Edits to a minibinder against a Lactobacillus PAS domain-containing protein

The target was a PAS domain-containing protein from Lactobacillus.

Target sequence: MSGKGQAQRYSGQGQKHLRAQLGFTLHDIASNIPVALMIYSQEDGRILFVNQGTLQLLGYDNLWDFYDEVNTQAVHVVAPRDLQRVTDWLKKFKDNQQESDQLKYRVINRGGGEIKVLANFHLVENPHYGPIIYQTLMTI

Starting binder sequence: RRRRRELYEENAAEVERALAKLDPDRDADFIAEVREIVEELRDSGLDAVSLQAAFFAILTRIAEVRAQ

The two are predicted to dock like this:
């Protein structure tokens, strides 16, 4: 008889994956993905994760300087002249229960310069954080 | 320095709250493993971006285990 002598599917499935999942997450999402990625809550706009590509795109040397500037709110990366348009668009995206879409808008970098990006948005239901958005950013 | 410690402490507390929602008998091995990993993260030398990614994955996984 293997294990506890029972095939308890729900008790056995969690333990062995966590370390493997962390290895993949640490290597690929944080450092190796060549695209700017930002993950944030659809409900309150709080940034849950940004990768090195996002920091590099926006001209920040580290996470802390970035968070000080945006106060952990994803919408604060939006250039002031696009803020209302992007905010309204995101509200319609949420109200229409869209799962994915694209939008061109301007972000603001550390020096106050504007960068035009194509943003891809993907809604994911996360069991801990609720509805979250994976947003990629590409300079255009 | 202090900001990394603050990030760690806030997320570790959130992990403990999430673990408290699990069944302490059925999920005992998983809970012990999560706590061991979080302890390793404290002194790991990981930068802030990587540390964020780790806690994001851990909290997601705890919630997945709870739902099963």
């Amino acid at each position: 008889m293997s294990g506890k002598g029972q095939a308890q599917r729900y008790s056995g499935q969690g333990q062995k994956h966590l370390r493997a999942q962390l290895g993949f997450t640490l290597h690929d999402i944080a450092s190796n993905i060549p695209v700017a990625l930002m993950i944030y809550s659809q409900e309150d706009g709080r940034i849950l994760f940004v990768n090195q590509g996002t920091l590099q795109l926006l001209g920040y040397d580290n996470l802390w300087d970035f968070y000080d500037e945006v106060n952990t709110q994803a919408v604060h990366v939006v250039a002031p002249r696009d803020l209302q348009r992007v905010t309204d668009w995101l509200k319609k995206f949420k109200d229409n229960q869209q799962e994915s879409d694209q939008l061109k808008y301007r972000v603001i970098n550390r020096g106050g310069g504007e960068i035009k990006v194509l943003a891809n948005f993907h809604l994911v239901e996360n069991p801990h954080y609720g509805p979250i958005i994976y947003q990629t950013l590409m300079t255009i | 320095r202090r900001r990394r410690r603050e990030l760690y402490e806030e997320n570790a507390a959130e992990v403990e709250r999430a673990l408290a929602k699990l069944d302490p008998d059925r999920d005992a091995d998983f809970i012990a493993e999560v706590r061991e990993i979080v302890e390793e993260l404290r002194d790991s030398g990981l930068d802030a971006v990587s540390l964020q990614a780790a806690f994001f994955a851990i909290l997601t996984r705890i919630a997945e285990v709870r739902a099963q």

All structures and effects on binding described here were predicted by a model, and none was measured in a laboratory.

Round 1 made the binder edits D29→E, E33→D and A48→L, and the design ranked worse than the start, which remained the running best. On helix 2, E29 and D33 both reached target Y10, but binder E36 lost its salt bridge to target R19. On helix 3, L48 lay against target L63 and W64, as alanine had. The added contacts brought no benefit, and no single edit could be blamed.

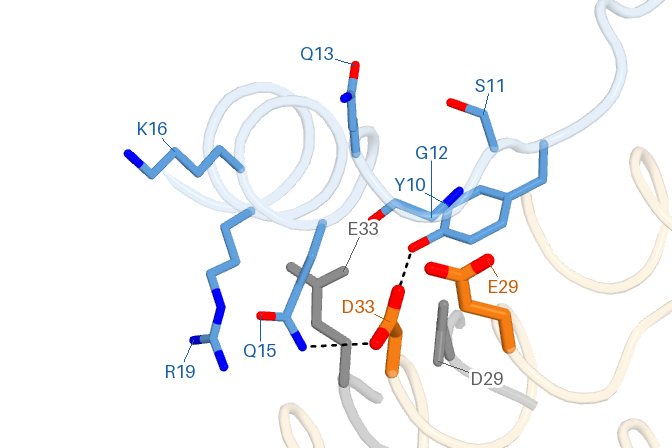
E33→D and D29→E near target Y10, Q15 and R19, with old side chains in gray, new ones in orange and target residues in blue. Dashes in these pictures mark polar contacts in a single prediction; the text goes by what most predictions agree on, which may be fewer bonds.

Round 2 combined S50→K and F56→Y on helix 3, and the modelled interaction got weaker. K50 reached target L26. Binder F56 had rested among target I39, Y129 and I132; tyrosine lost I39 and hydrogen-bonded to target Y134. Either polar group may have suited its greasy surroundings poorly.

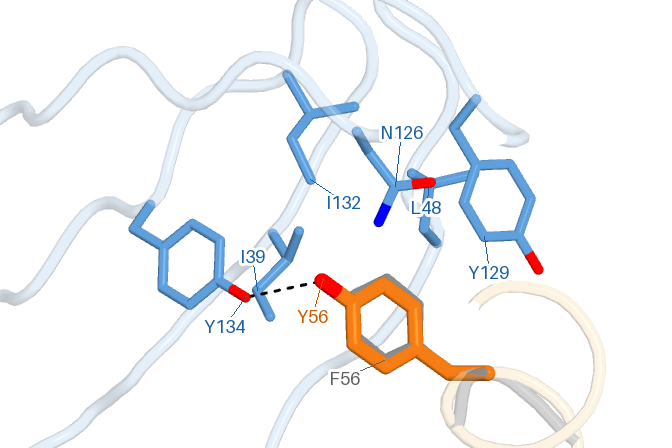
F56→Y beside target I39, Y129, I132 and Y134.

In round 3, T60→S and R61→L left the binder far less likely to bind, by the model. Binder T60 had hydrogen-bonded to target N126 and leaned on P127, while binder R61 lay against target L18. The variant could not be placed reliably, so the cause remained open.

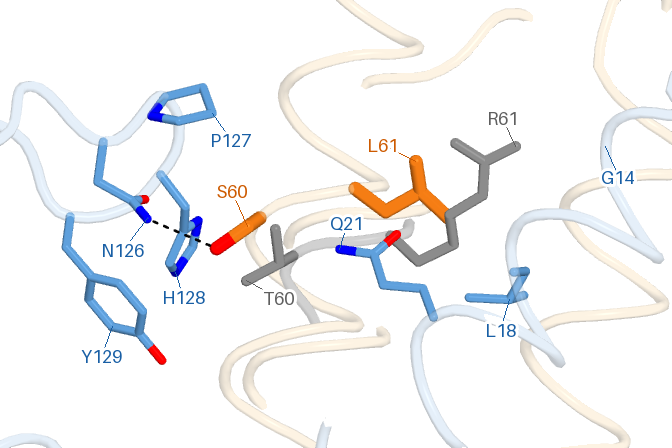
T60→S and R61→L near target L18, N126 and P127.

Round 4 tested L59→Q alone, which ranked far worse. The helix 3 leucine had sat against the rings of target H128 and Y129, and with glutamine no dependable complex emerged. This loop surface apparently needed a nonpolar partner.

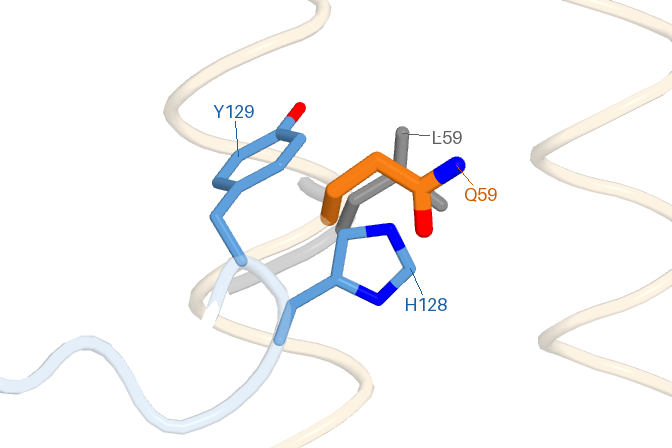
L59→Q next to target H128 and Y129.

With L7→F in round 5, the modelled interaction got much stronger, and the variant became the running best. Both side chains met target W64 from helix 1, but a phenyl ring plausibly offered the tryptophan a broader face. Binder Q52 also gained a hydrogen bond to the backbone of target V50, and binder A53 reached target L26.

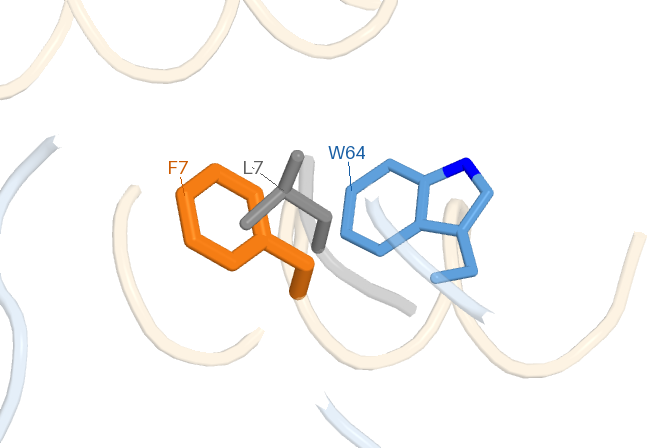
L7→F beside target W64.

Round 6 introduced A53→P and I58→T and ranked far worse, with no trustworthy binding arrangement. Binder A53 had touched target L26 and F49, and binder I58 had touched target L22. Proline could have disrupted helix 3, and threonine would have offered the leucine less nonpolar surface.

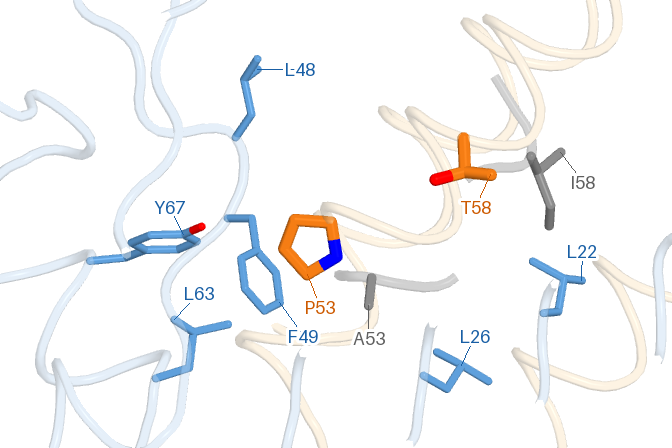
I58→T and A53→P, laid onto the earlier design's pose, near target L22, L26 and F49.

Round 7 brought A48→G, R61→Y and R66→K, which together ranked better and were carried forward. G48 largely withdrew from target L63 and W64, Y61 added target H17 to the existing L18 contact, and position 66 had no stable partner before or after. Binder R1 gained a salt bridge to target D65, and binder R3 engaged target Y67. Less bulk at 48 may have let helix 1 settle closer, though the edits were not separated.

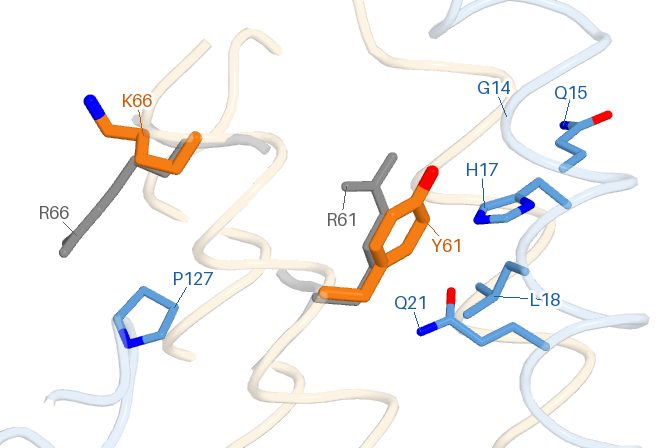
R61→Y and R66→K, with target H17, L18 and P127.

Y61→W and E64→D followed in round 8 and weakened the modelled interaction. The larger W61 ring kept target L18 but traded H17 for Q21 and L22, while position 64 still only grazed target P127. Binder R3 lost a hydrogen bond to target N71. These changes did not clearly explain the decline.

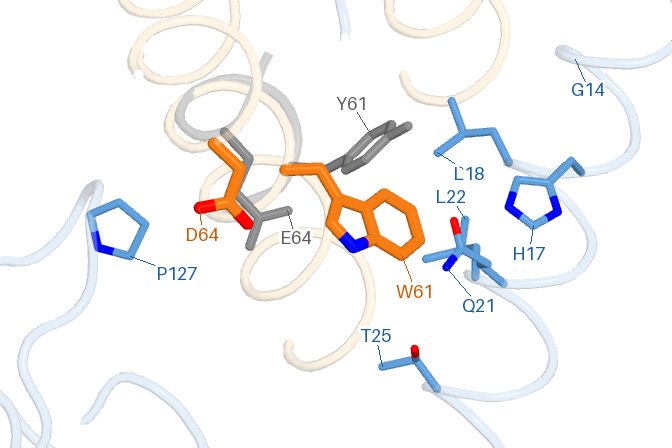
Y61→W and E64→D near target H17, L18, Q21, L22 and P127.

Round 9 applied the reversal F7→L, and the design ranked worse. F7 had by then spanned target W64 and Y67, whereas leucine reached only W64. Binder L51 lost W64, and binder Q52 lost its bond to the target V50 backbone. This again pointed to an aromatic ring as the better fit.

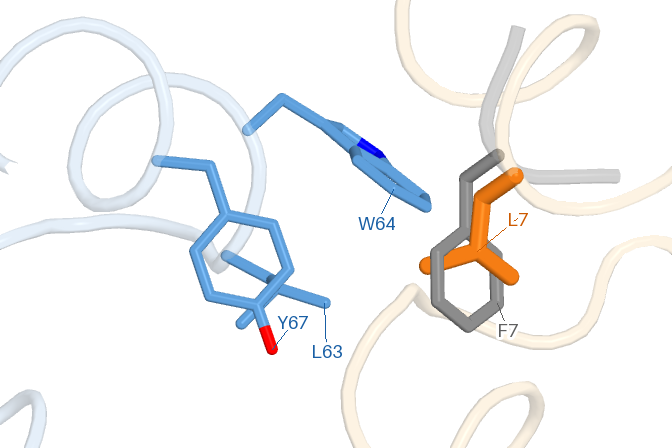
F7→L beside target W64 and Y67.

In round 10, R1→S and Q52→A left the ranking essentially unchanged and were not kept. S1 gave up salt bridges to target D65 and D68. A52 lost hydrogen bonds to target Y67 and the V50 backbone, along with most of its contact with F49 and L63. Those interactions seemed dispensable, unless the edits offset each other.

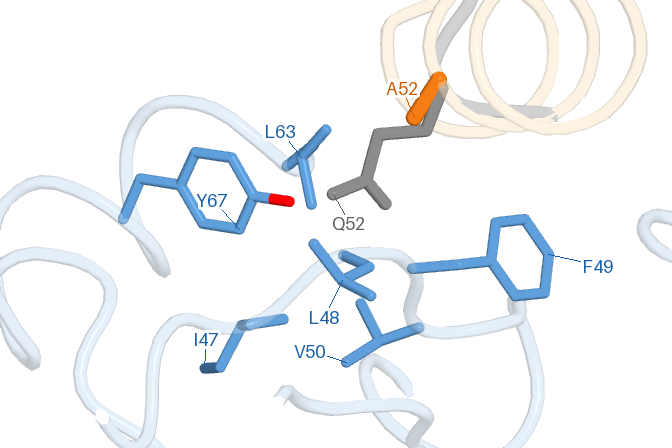
Q52→A among target F49, V50, L63 and Y67.

Round 11 paired E33→D with A53→G; predicted binding was about the same, and the running best stood. D33 kept target Q15 and added a hydrogen bond to Y10, while G53 nearly lost touch with target L26 and F49. Both changes appeared tolerable, at least together.

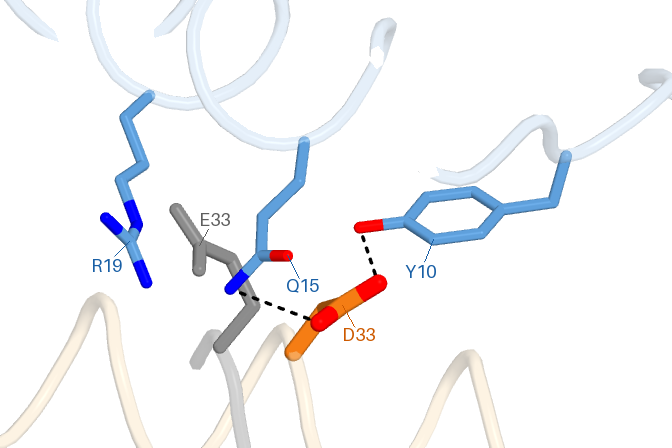
E33→D near target Y10, Q15 and R19.

G48→I, Y61→F and Q68→M made up round 12, which ranked far worse. I48 pressed against target L63 and W64, F61 exchanged target H17 for G14, and the terminal residue stayed free of lasting contacts. Binder R1 and R3 lost the bonds gained in round 7, consistent with bulk at 48 displacing helix 1.

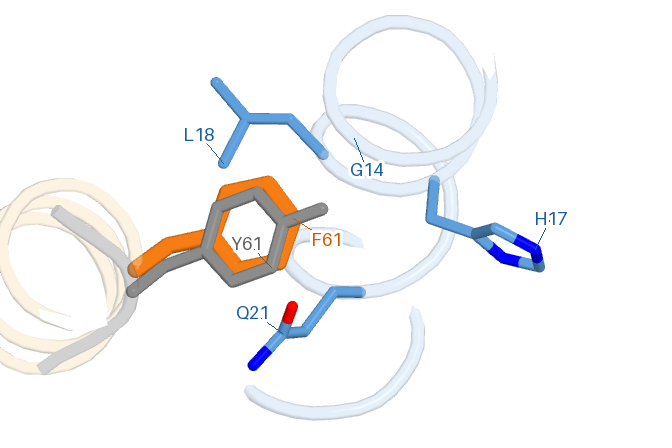
Y61→F near target G14, H17 and L18.

After E33→D and Q52→D in round 13, the modelled interaction was much weaker. D33 bonded to target Y10 and Q15, and binder R26 came near the like-charged target R9. D52 kept its bond to target Y67 but lost the one to the V50 backbone. Because D33 had been tolerated in round 11, the likelier cause was a negative charge beside the nonpolar target residues F49 and L63.

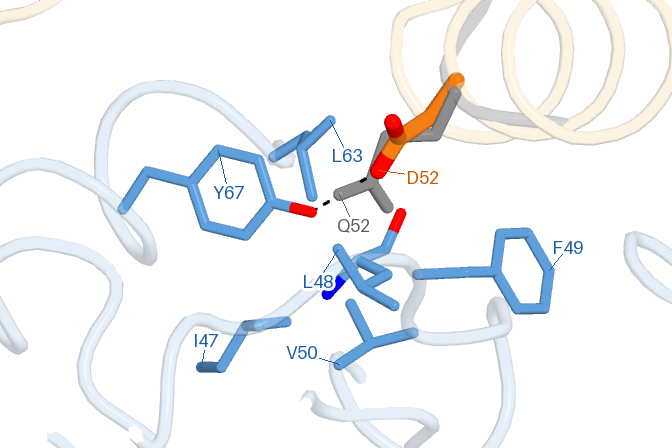
Q52→D among target F49, V50, L63 and Y67.

Round 14 combined G48→E, L59→S and Y61→R and also ranked far worse. E48 lay against target L63 and W64 and bonded to the L63 backbone, while binder R1 and R3 again lost contacts. S59 still touched target H128 and Y129, but R61 had no steady partner. Crowding at 48 and a small polar residue at 59 both fitted earlier losses.

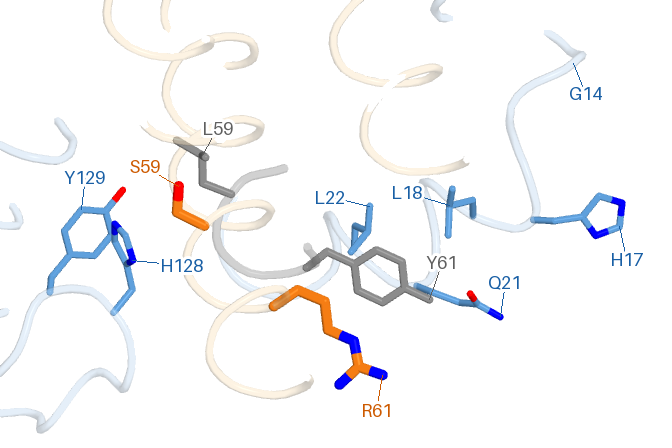
Y61→R and L59→S near target H17, L18, H128 and Y129.

The round 15 edits, E33→Y, T60→S and Q68→L, made binding far less likely, by the model. Y33 only brushed target Q15, which glutamate had contacted, and position 68 remained unengaged. S60 kept the hydrogen bond to target N126 but lost P127. As in round 3, the missing threonine methyl group was a plausible but unproven cause.

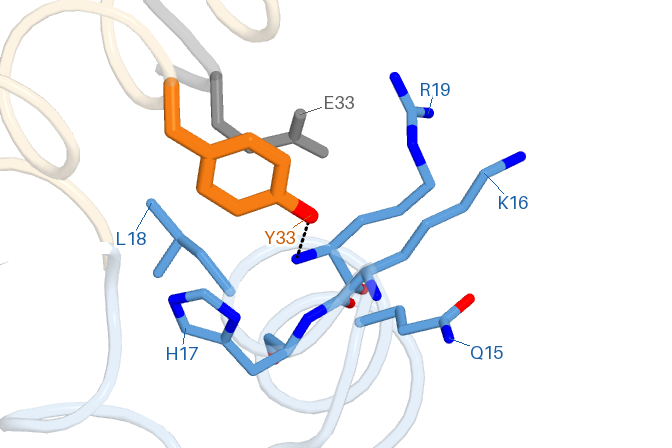
E33→Y near target Q15, L18 and R19.

Round 16 joined R1→S to A63→G, and the result ranked better, becoming the running best. S1 shed the arginine's bonds to target N62, D65 and D68. G63 drew back from target P127 and H128, while binder E64 came to rest on P127. A closer approach to this loop may have helped, but the contacts did not settle why the pair ranked higher.

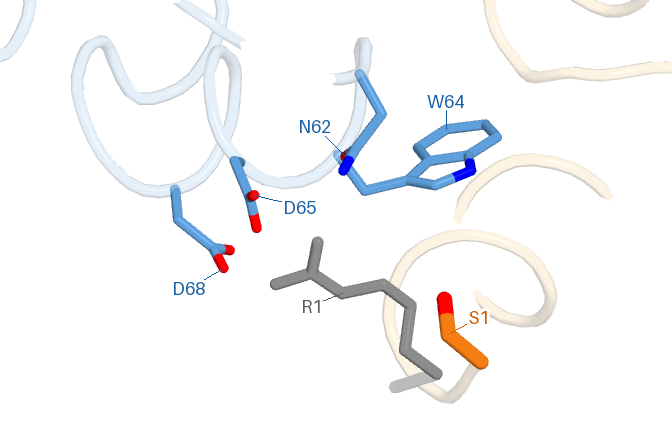
R1→S near target N62, W64, D65 and D68.

D29→F, in round 17, made little difference to the ranking and was not retained. Aspartate had lacked a stable partner, whereas F29 lay against target Y10 and Q15, and binder E33 gained a salt bridge to target R19. Extra contact in this region again brought no predicted gain.

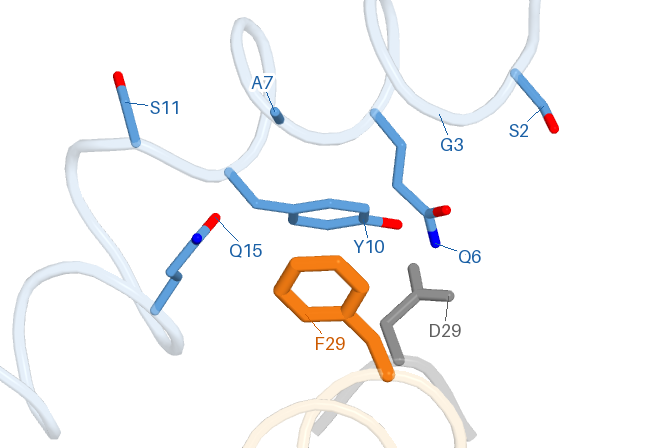
D29→F near target Y10 and Q15.

Round 18 tested R26→K, which ranked about level with the running best and was set aside. This binder loop position kept its positive charge and had no persistent target contact with either residue.

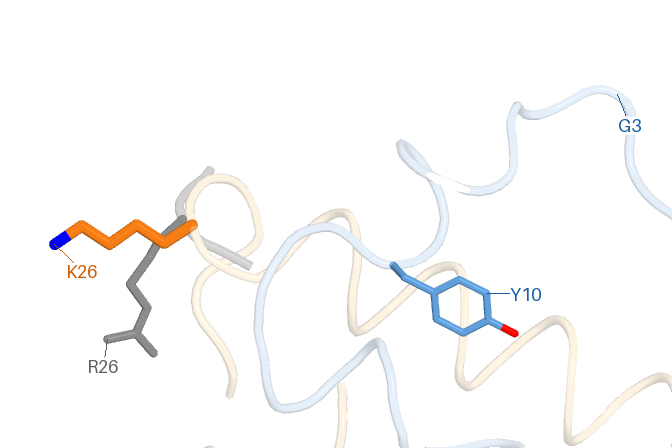
R26→K, with target G3 and Y10.

In round 19, L59→F and Y61→R left the modelled interaction roughly as strong as before and were not adopted. F59 covered target H128 and Y129 as leucine had, and R61 retained target L18, although binder E14 lost H128. Arginine was thus tolerable at 61 here, which cast more suspicion on the other edits of round 14.

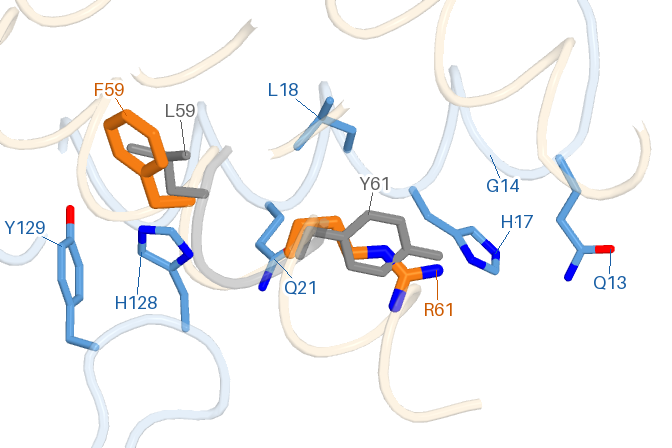
Y61→R and L59→F near target L18, H128 and Y129.

The best design overall came from round 16. It carried R1→S, L7→F, A48→G, R61→Y, A63→G and R66→K and ranked far better than the start, with a confidently predicted interface.

Final binder sequence: SRRRREFYEENAAEVERALAKLDPDRDADFIAEVREIVEELRDSGLDGVSLQAAFFAILTYIGEVKAQ

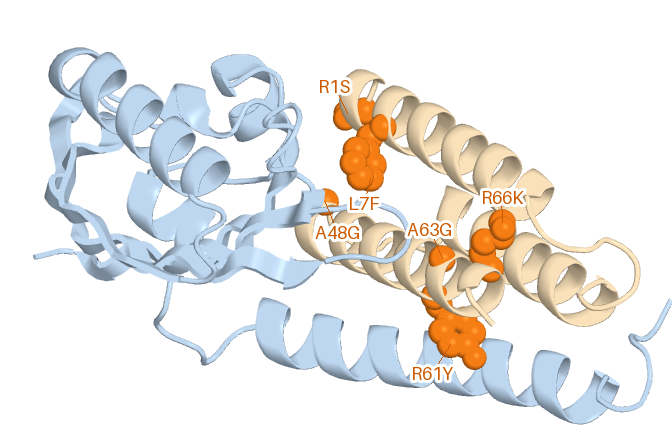
The final complex, with the target in pale blue, the binder in pale orange and side chains that differ from the start as orange spheres.

For this target, the predictions most clearly favored an aromatic ring at binder position 7, against target W64 and Y67, and a large nonpolar side chain at 59, against target H128 and Y129. With less certainty, since edits came in groups, they favored phenylalanine at 56 against target I39 and I132, threonine at 60 beside target N126 and P127, tyrosine or arginine at 61 over target L18, and glycine at 48 and 63. Binder V49 and A53 on target F49, and binder I37 and E40 at target R19, completed much of the modelled interface. The predictions argued against polar residues at 59 and, more tentatively, bulk at 48, aspartate at 52 and proline within helix 3, while added contacts around target Y10 showed no benefit.